Client: How does a nanobody grip a site that mixes exposed hydrocarbon and aromatic rings with charged side chains? The target is a Cbunavirus nucleotidase.

Target sequence: MRKLALFDLDNTLNTTCYRKKLVPHHDIRNSAEWLPWHEAFHSEPLNLPLIKTAAAYKDAGFEIAIVSNRDNSLIEETRVKLANAGWPMDCRYHLSSIDDHRHPSQWKLETIQNLLDYAEPIEVHVFDDDKSVLMKLGERFRFNRNVQFIPHNIQFE

Starting nanobody: QVQLQESGGGLVQAGGSLRLSCAVSGSIFSEYTMGWYRQAPGKQREFVASILSNGTILYRDSVKGRFTISRDNAKNTVYLQMNSLKPEDTAVYYCNANNYFDPGPSEFYDYWGQGTQVTVSS

Here is the predicted structure of the unmutated complex.
């Protein structure tokens, strides 16, 4: 019986408060316009207590995954930074792409739905700063007695 | 700031029980994630059990069913009831408090107690 713990990156495992100037001024729905914003993560502090919590989830038999709108071109730098801070090994990363033009919350909801459809877990925890994503996921599972869904709203800005 | 003091360790025969306590001083006990970790000589500190501020409870697979974590907010105390103890459970047990829900200016809210020795003889 599978148990999943899914973690967001920006404003959950790292702060983005220093990125305000990098928000695109035009065509904010074009994923490519956000690359400078995403690339600022290199110098940003990590949420070390939450990384420790993720390691505890793995020791408790959960499968750990990252699910983030961060661009997939940054996946190797992301893996190295998290690993150096103690992020669990053998963790999956599901990052978005500049070629994906879905709204960021739609991308995330669909990505999580696909993971749940494939894994068929009995228990899912989602750590995310976006309350609307967490609420929509909760509505998705409101009457699904086969899956326990537990949201964790994290504000690490 | 937050101070943690463990008690209840000692020597016990295999199959026996112990109850560890962790008294927490500070103003925000109920907002903290409380946990127990252990470290045997020559080994890395390892997770044992945690109770998150929202009530979620986690156990390391090797202790699930034998150990029970609980908290008493009125006494600012976290407990670890350890039943069916095995020699492999021998270690120094540390209480931990952290707050990964607080978005304040500090990036690190991680507090540890001094540890209490648990020794399980065969």
């Amino acid at each position: 019986m599978r148990k999943l713990a899914l973690f967001d990156l920006d404003n959950t495992l790292n702060t983005t408060c220093y990125r305000k100037k990098l928000v695109p001024h035009h065509d904010i729905r074009n994923s490519a316009e956000w690359l400078p914003w995403h690339e600022a993560f290199h110098s940003e502090p990590l949420n070390l207590p939450l990384i420790k919590t993720a390691a505890a989830y793995k020791d408790a038999g959960f499968e750990i995954a990252i699910v983030s709108n961060r661009d997939n071109s940054l996946i190797e730098e992301t893996r190295v930074k998290l690993a150096n801070a103690g992020w669990p090994m053998d963790c999956r990363y599901h990052l978005s792409s500049i070629d994906d033009h879905r709204h960021p919350s739609q991308w995330k909801l669909e990505t999580i739905q696909n993971l749940l459809d494939y894994a068929e877990p009995i228990e899912v925890h989602v750590f995310d700063d976006d309350k609307s994503v967490l609420m929509k996921l909760g509505e998705r599972f409101r009457f699904n007695r086969n899956v326990q869904f537990i949201p964790h709203n994290i504000q690490f800005e | 700031q937050v101070q943690l003091q463990e008690s209840g360790g000692g020597l016990v025969q295999a199959g026996g029980s112990l109850r560890l306590s962790c008294a927490v001083s500070g103003s925000i006990f109920s907002e903290y994630t409380m946990g127990w970790y252990r470290q045997a000589p020559g080994k890395q500190r390892e997770f044992v059990a945690s109770i998150l501020s929202n009530g979620t409870i986690l156990y390391r697979d090797s202790v699930k069913g034998r150990f029970t974590i609980s908290r008493d907010n009125a006494k600012n105390t976290v407990y670890l009831q350890m039943n069916s103890l095995k020699p492999e459970d021998t270690a120094v047990y540390y209480c931990n408090a952290n707050n990964y829900f607080d978005p304040g200016p500090s990036e690190f809210y991680d507090y540890w107690g001094q540890g209490t020795q648990v020794t399980v003889s065969s």

Consultant: It has to cover the nonpolar surface without stranding polar groups away from water. Every structure and effect here comes from computation, not measurement. Numbering runs sequentially along each chain, without an antibody scheme.

Client: What does P103G/G104M do in the binder's CDR3?

Consultant: Computed binding goes up, and this mutant becomes the parent sequence. Pro103 rests against target Phe156, whereas glycine only grazes Gln155 and Phe156. Neither residue at binder position 104 holds a steady contact. Loop flexibility may matter, but the edits cannot be credited separately.

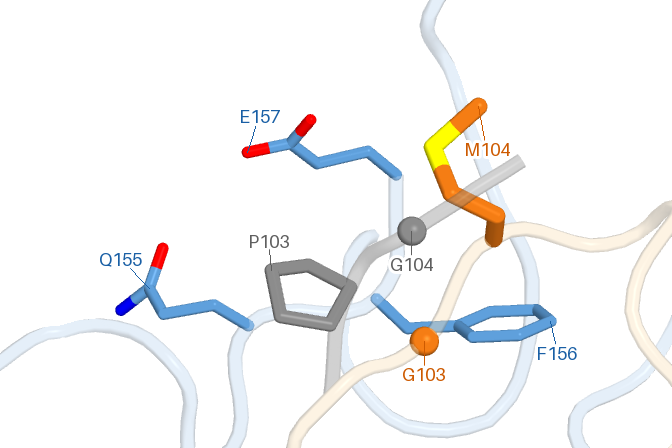
P103G/G104M near target Gln155, Phe156 and Glu157, with old side chains gray, new ones orange and target residues blue. The close-ups each come from a single predicted structure, whose polar contacts are dashed; the text goes by what most predictions agree on, which may be fewer bonds.

Client: And G103S on top of that?

Consultant: It is predicted to be harmless but no help, so glycine stays. Serine gives up the faint contacts with target Gln155 and Phe156, which suggests they contribute little.

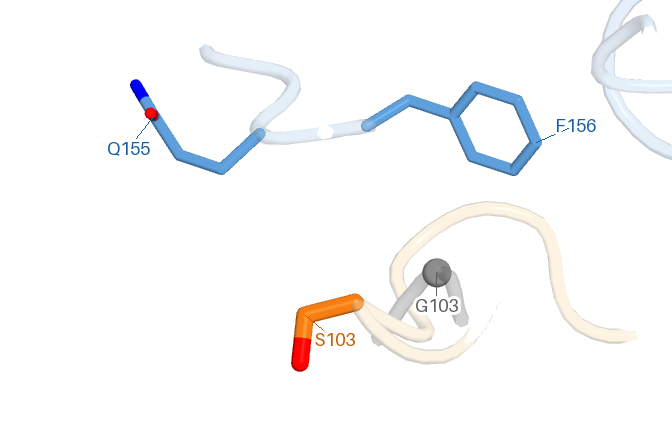
G103S beside target Gln155 and Phe156.

Client: How about F108Q, further along CDR3?

Consultant: The modelled interface improves, and the edit is kept. Phe108 lies against target Leu48, while glutamine meets Pro49 and Phe156; binder Tyr100 also loses target Thr53. The more flexible, polar side chain may let the loop settle differently.

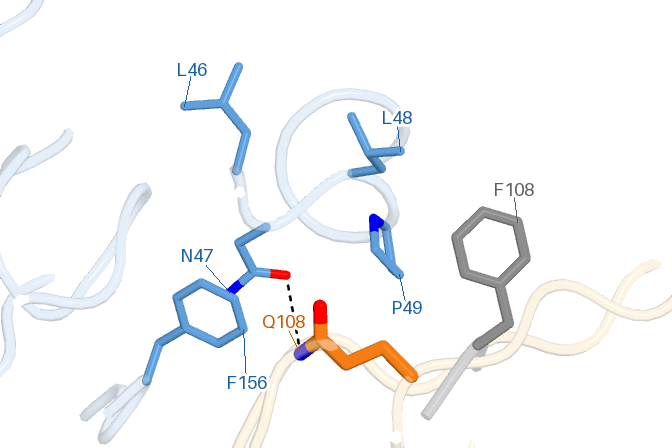
F108Q with target Leu48, Pro49 and Phe156.

Client: What about Y100L in the same loop?

Consultant: Computed binding goes up sharply, so it joins the parent sequence. Both side chains contact target Pro49, Leu50 and Ile154, but leucine trades Phe127 for Thr53. Binder Thr56 now meets target His152, and binder Asp61 forms a backbone hydrogen bond with target Asp59. Perhaps removing tyrosine lets the whole nanobody seat better.

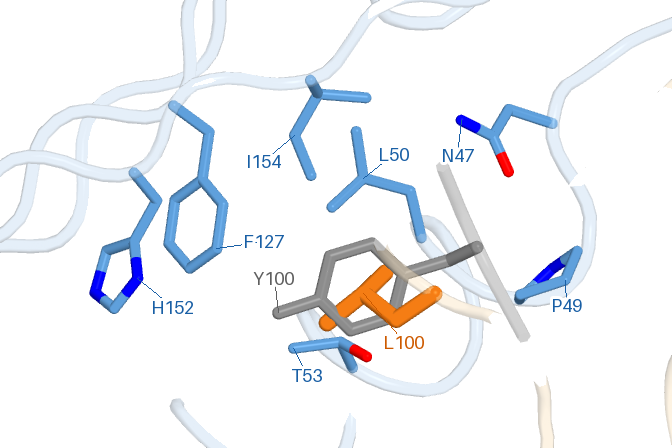
Y100L among target Pro49, Leu50, Thr53, Phe127 and Ile154.

Client: What does N54D do in CDR2?

Consultant: It is predicted to be very harmful. Asn54 hydrogen-bonds to target His152; aspartate finds no steady partner, and the binder shifts position. Their shapes are similar, so the added charge or the lost amide donor is the likely cause.

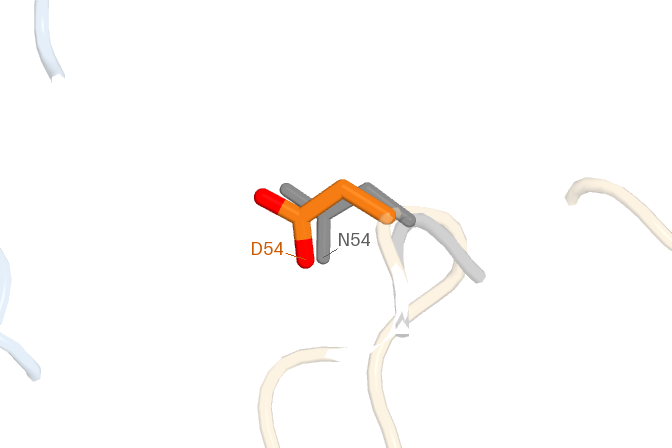
N54D, with the old binder laid onto the new pose and no target residue close enough to draw.

Client: And L100E?

Consultant: The modelled interface deteriorates, so leucine stays. Glutamate leaves leucine's nonpolar patch, just brushing target Asn47 and Pro49, and the backbone bond to target Asp59 disappears. Burying a carboxylate there is probably costly, although that need not be the whole explanation.

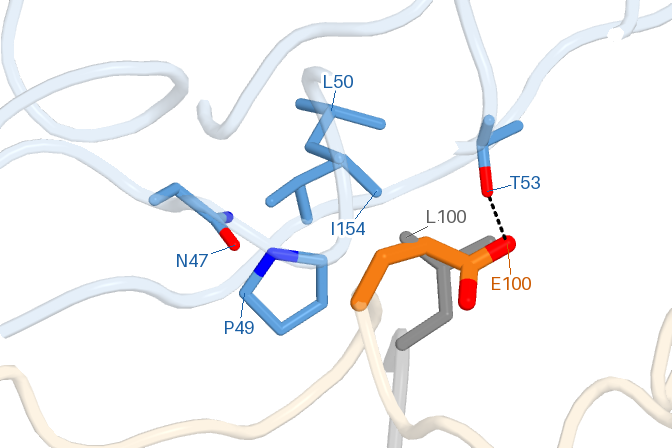
L100E with target Asn47, Pro49, Leu50, Thr53 and Ile154.

Client: What happens with N54F/Y109M, in CDR2 and CDR3?

Consultant: Computed binding goes down steeply. Phenylalanine cannot replace Asn54's hydrogen bond to target His152, and methionine loses Tyr109's packing against target Leu48 and Pro49. Neither newcomer holds a contact, and either could be responsible.

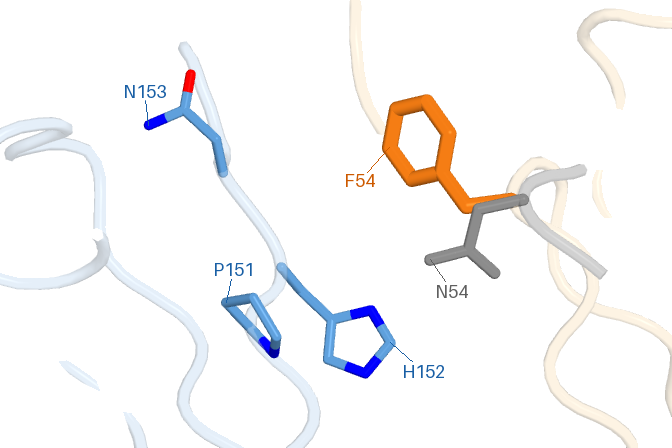
The N54F edit near target Pro151, His152 and Asn153.

Client: How does T56L fare in CDR2?

Consultant: The modelled interface deteriorates badly. Thr56 sits against target His152, but with leucine the binder has no reliable placement. The longer side chain may crowd this spot, though there are no dependable contacts to confirm that.

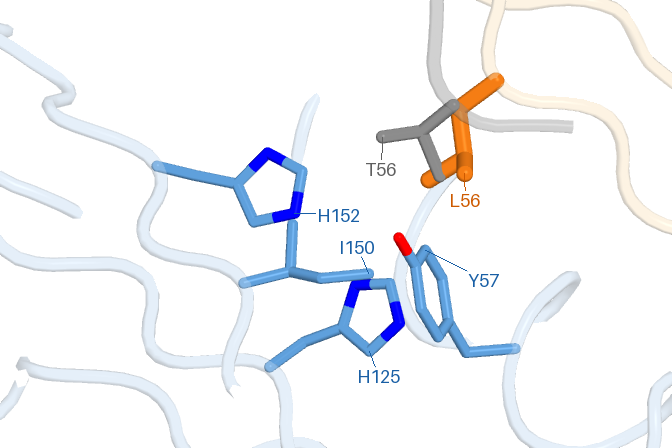
T56L with target Tyr57, His125, Ile150 and His152.

Client: And T56V/N98L, spanning both loops?

Consultant: Computed binding is about level, and the parent sequence stands. Valine, close to threonine in shape, contacts target His125 instead of His152. Leu98 keeps asparagine's contact with target Pro49 and adds Lys52. Meanwhile binder Tyr37 loses target Lys52, and binder Arg60 and Asp61 lose their salt bridge and backbone bond to target Asp59. Gains and losses may cancel.

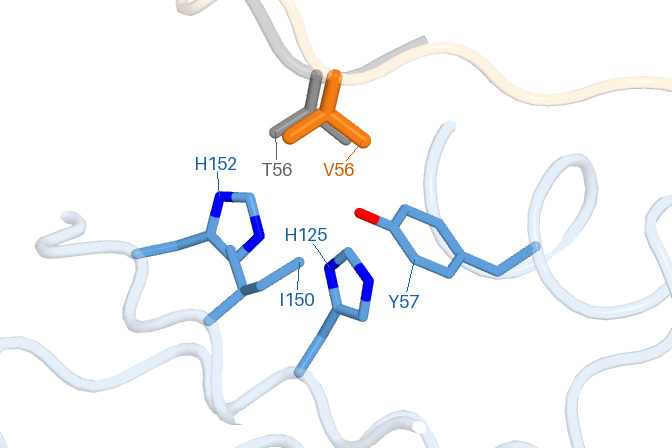
The T56V edit with target Tyr57, His125, Ile150 and His152.

Client: What about F101N in CDR3?

Consultant: The edit is predicted to be severely harmful. Phe101 lies against target His152 and Ile154, and with asparagine no trustworthy pose emerges. A small polar amide presumably cannot replace the ring's broad nonpolar face.

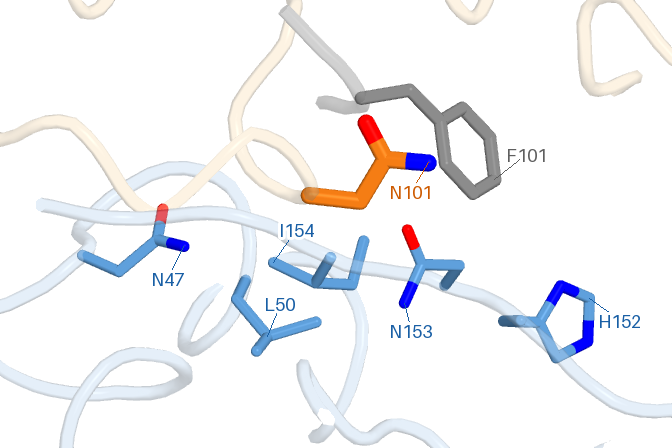
F101N laid onto the earlier design's pose, near target Leu50, His152 and Ile154.

Client: And F101L?

Consultant: Computed binding goes down. Leucine loses target His152 and scarcely reaches Ile154. Binder Asn98 gains a hydrogen bond to target Pro49's backbone and binder Asp110 packs against target Lys52, but both bonds to target Asp59 go, as does binder Leu100's contact with target Thr53. Hydrophobicity alone seems insufficient without the ring's size and shape.

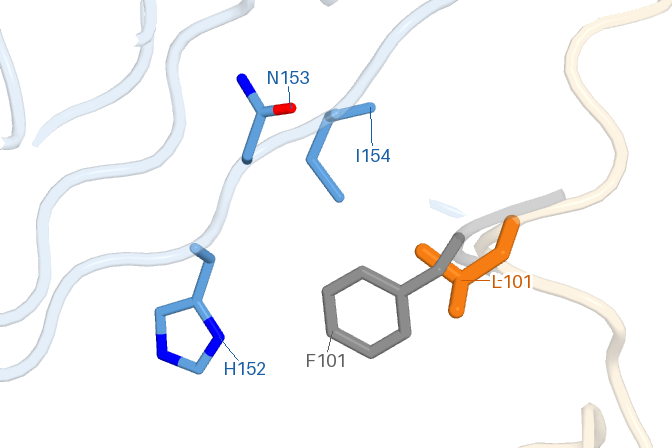
F101L beside target His152, Asn153 and Ile154.

Client: What does L100W do?

Consultant: The modelled interface deteriorates greatly. Tryptophan keeps target Pro49, Leu50 and Ile154 but, like tyrosine, touches Phe127 instead of Thr53. Binder Asp110 gains packing with target Lys52, while binder Phe101 loses target Ile154 and both bonds to target Asp59 vanish. The bulky indole may displace its neighbors.

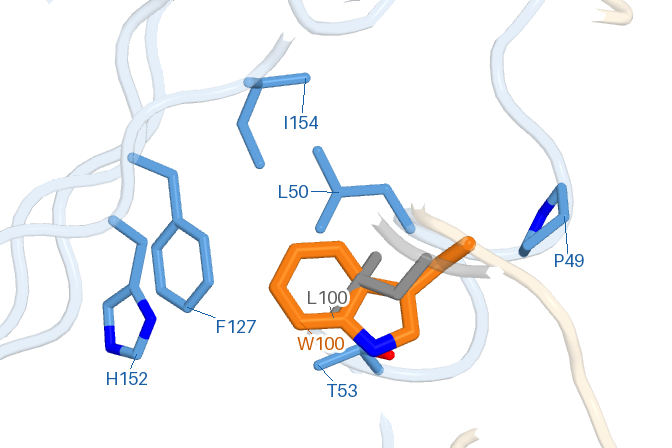
L100W among target Pro49, Leu50, Thr53, Phe127 and Ile154.

Client: How about F101Q/Y109I, both in CDR3?

Consultant: The pair is predicted to be very harmful. The old rings cover target His152 and Ile154, and Leu48 and Pro49, respectively; without them the binder's placement is uncertain. That fits the other Phe101 mutants, but the isoleucine's share is unknown.

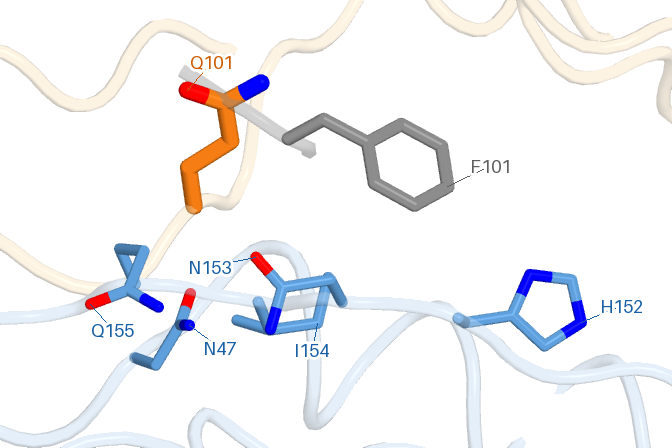
The F101Q edit laid onto the earlier design's pose, near target His152, Ile154 and Gln155.

Client: And L52G in CDR2?

Consultant: Computed binding goes down sharply. Binder Leu52 only skims target Tyr57 and His152, yet glycine leaves no dependable pose. Such light contacts do not explain the loss; leucine may support the loop's shape.

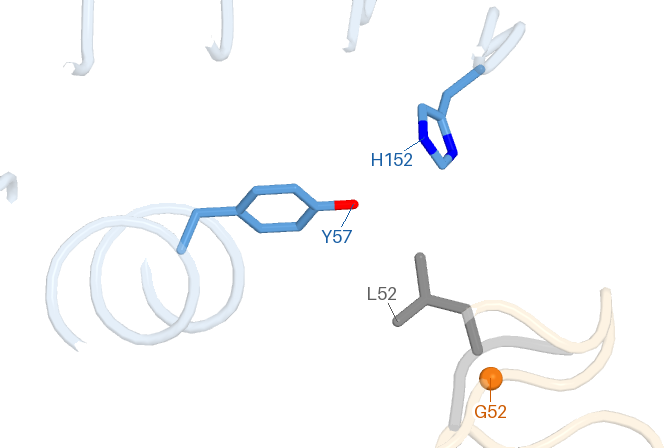
L52G near target Tyr57 and His152.

Client: What about L100F?

Consultant: It is predicted to be neutral, so leucine remains. Phenylalanine keeps all of leucine's partners, including target Thr53, and adds Phe127 and a hydrogen bond from its backbone to target Asn47. Binder Thr56 loses target His152. A ring apparently fits here, provided it lacks tyrosine's hydroxyl or tryptophan's bulk.

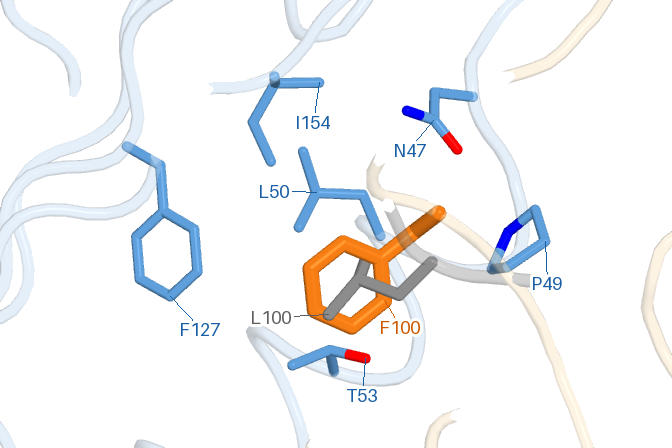
L100F among target Asn47, Pro49, Leu50, Thr53, Phe127 and Ile154.

Client: And L100K?

Consultant: The modelled interface improves, and lysine is kept. It leaves leucine's patch, barely reaching target Pro49, and binder Phe101 now covers target Pro49, Leu50, Thr53 and Ile154. Binder Leu52 gains target Thr53, binder Leu58 gains target Phe62, and binder Asn98 hydrogen-bonds to target Pro49's backbone. Binder Thr56's contact with target His152 and both bonds to target Asp59 are lost. Repacking probably drives the gain, but the contacts do not explain why glutamate, which also withdraws, fares worse.

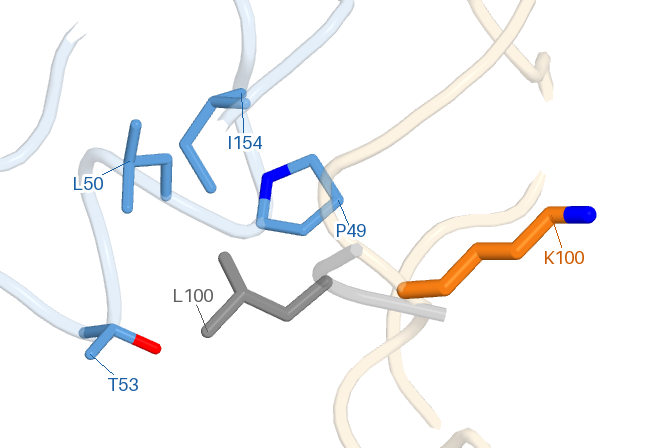
L100K with target Pro49, Leu50, Thr53 and Ile154.

Client: Which design comes out best overall?

Consultant: The one carrying Y100K/P103G/G104M/F108Q. Its predicted binding is far better than the start's, and its modelled interface is confident.

Final sequence: QVQLQESGGGLVQAGGSLRLSCAVSGSIFSEYTMGWYRQAPGKQREFVASILSNGTILYRDSVKGRFTISRDNAKNTVYLQMNSLKPEDTAVYYCNANNKFDGMPSEQYDYWGQGTQVTVSS

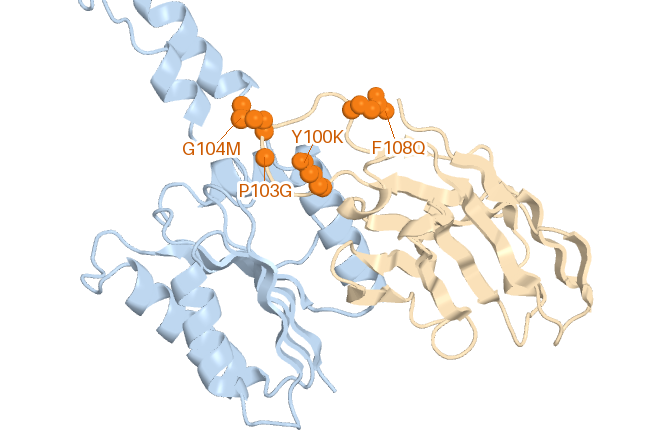
The final complex, with the target pale blue, the binder pale orange and side chains that differ from the start as orange spheres.

Client: So what does this target want from a binder?

Consultant: The predictions favor nonpolar cover for target Pro49, Leu50, Thr53 and Ile154, finally supplied by binder Phe101. In CDR2 they favor the neutral amide of Asn54 for target His152, leucine at 52 and a small side chain at 56. Binder position 100 does best with lysine and accepts leucine or phenylalanine, while 108 prefers glutamine to phenylalanine.

Other contacts are present without having been tested alone. Binder Phe47 and Leu58 cover the helix around target Ala56, and binder Tyr109 covers target Leu48 and Pro49. Binder Tyr37 and Asp110 meet target Lys52, the latter through a salt bridge, and binder residues 102 to 105 engage target Gln155 to Glu157.

The predictions argue against tyrosine, tryptophan or glutamate at binder position 100, smaller or polar replacements for Phe101, aspartate at 54, leucine at 56 and glycine at 52.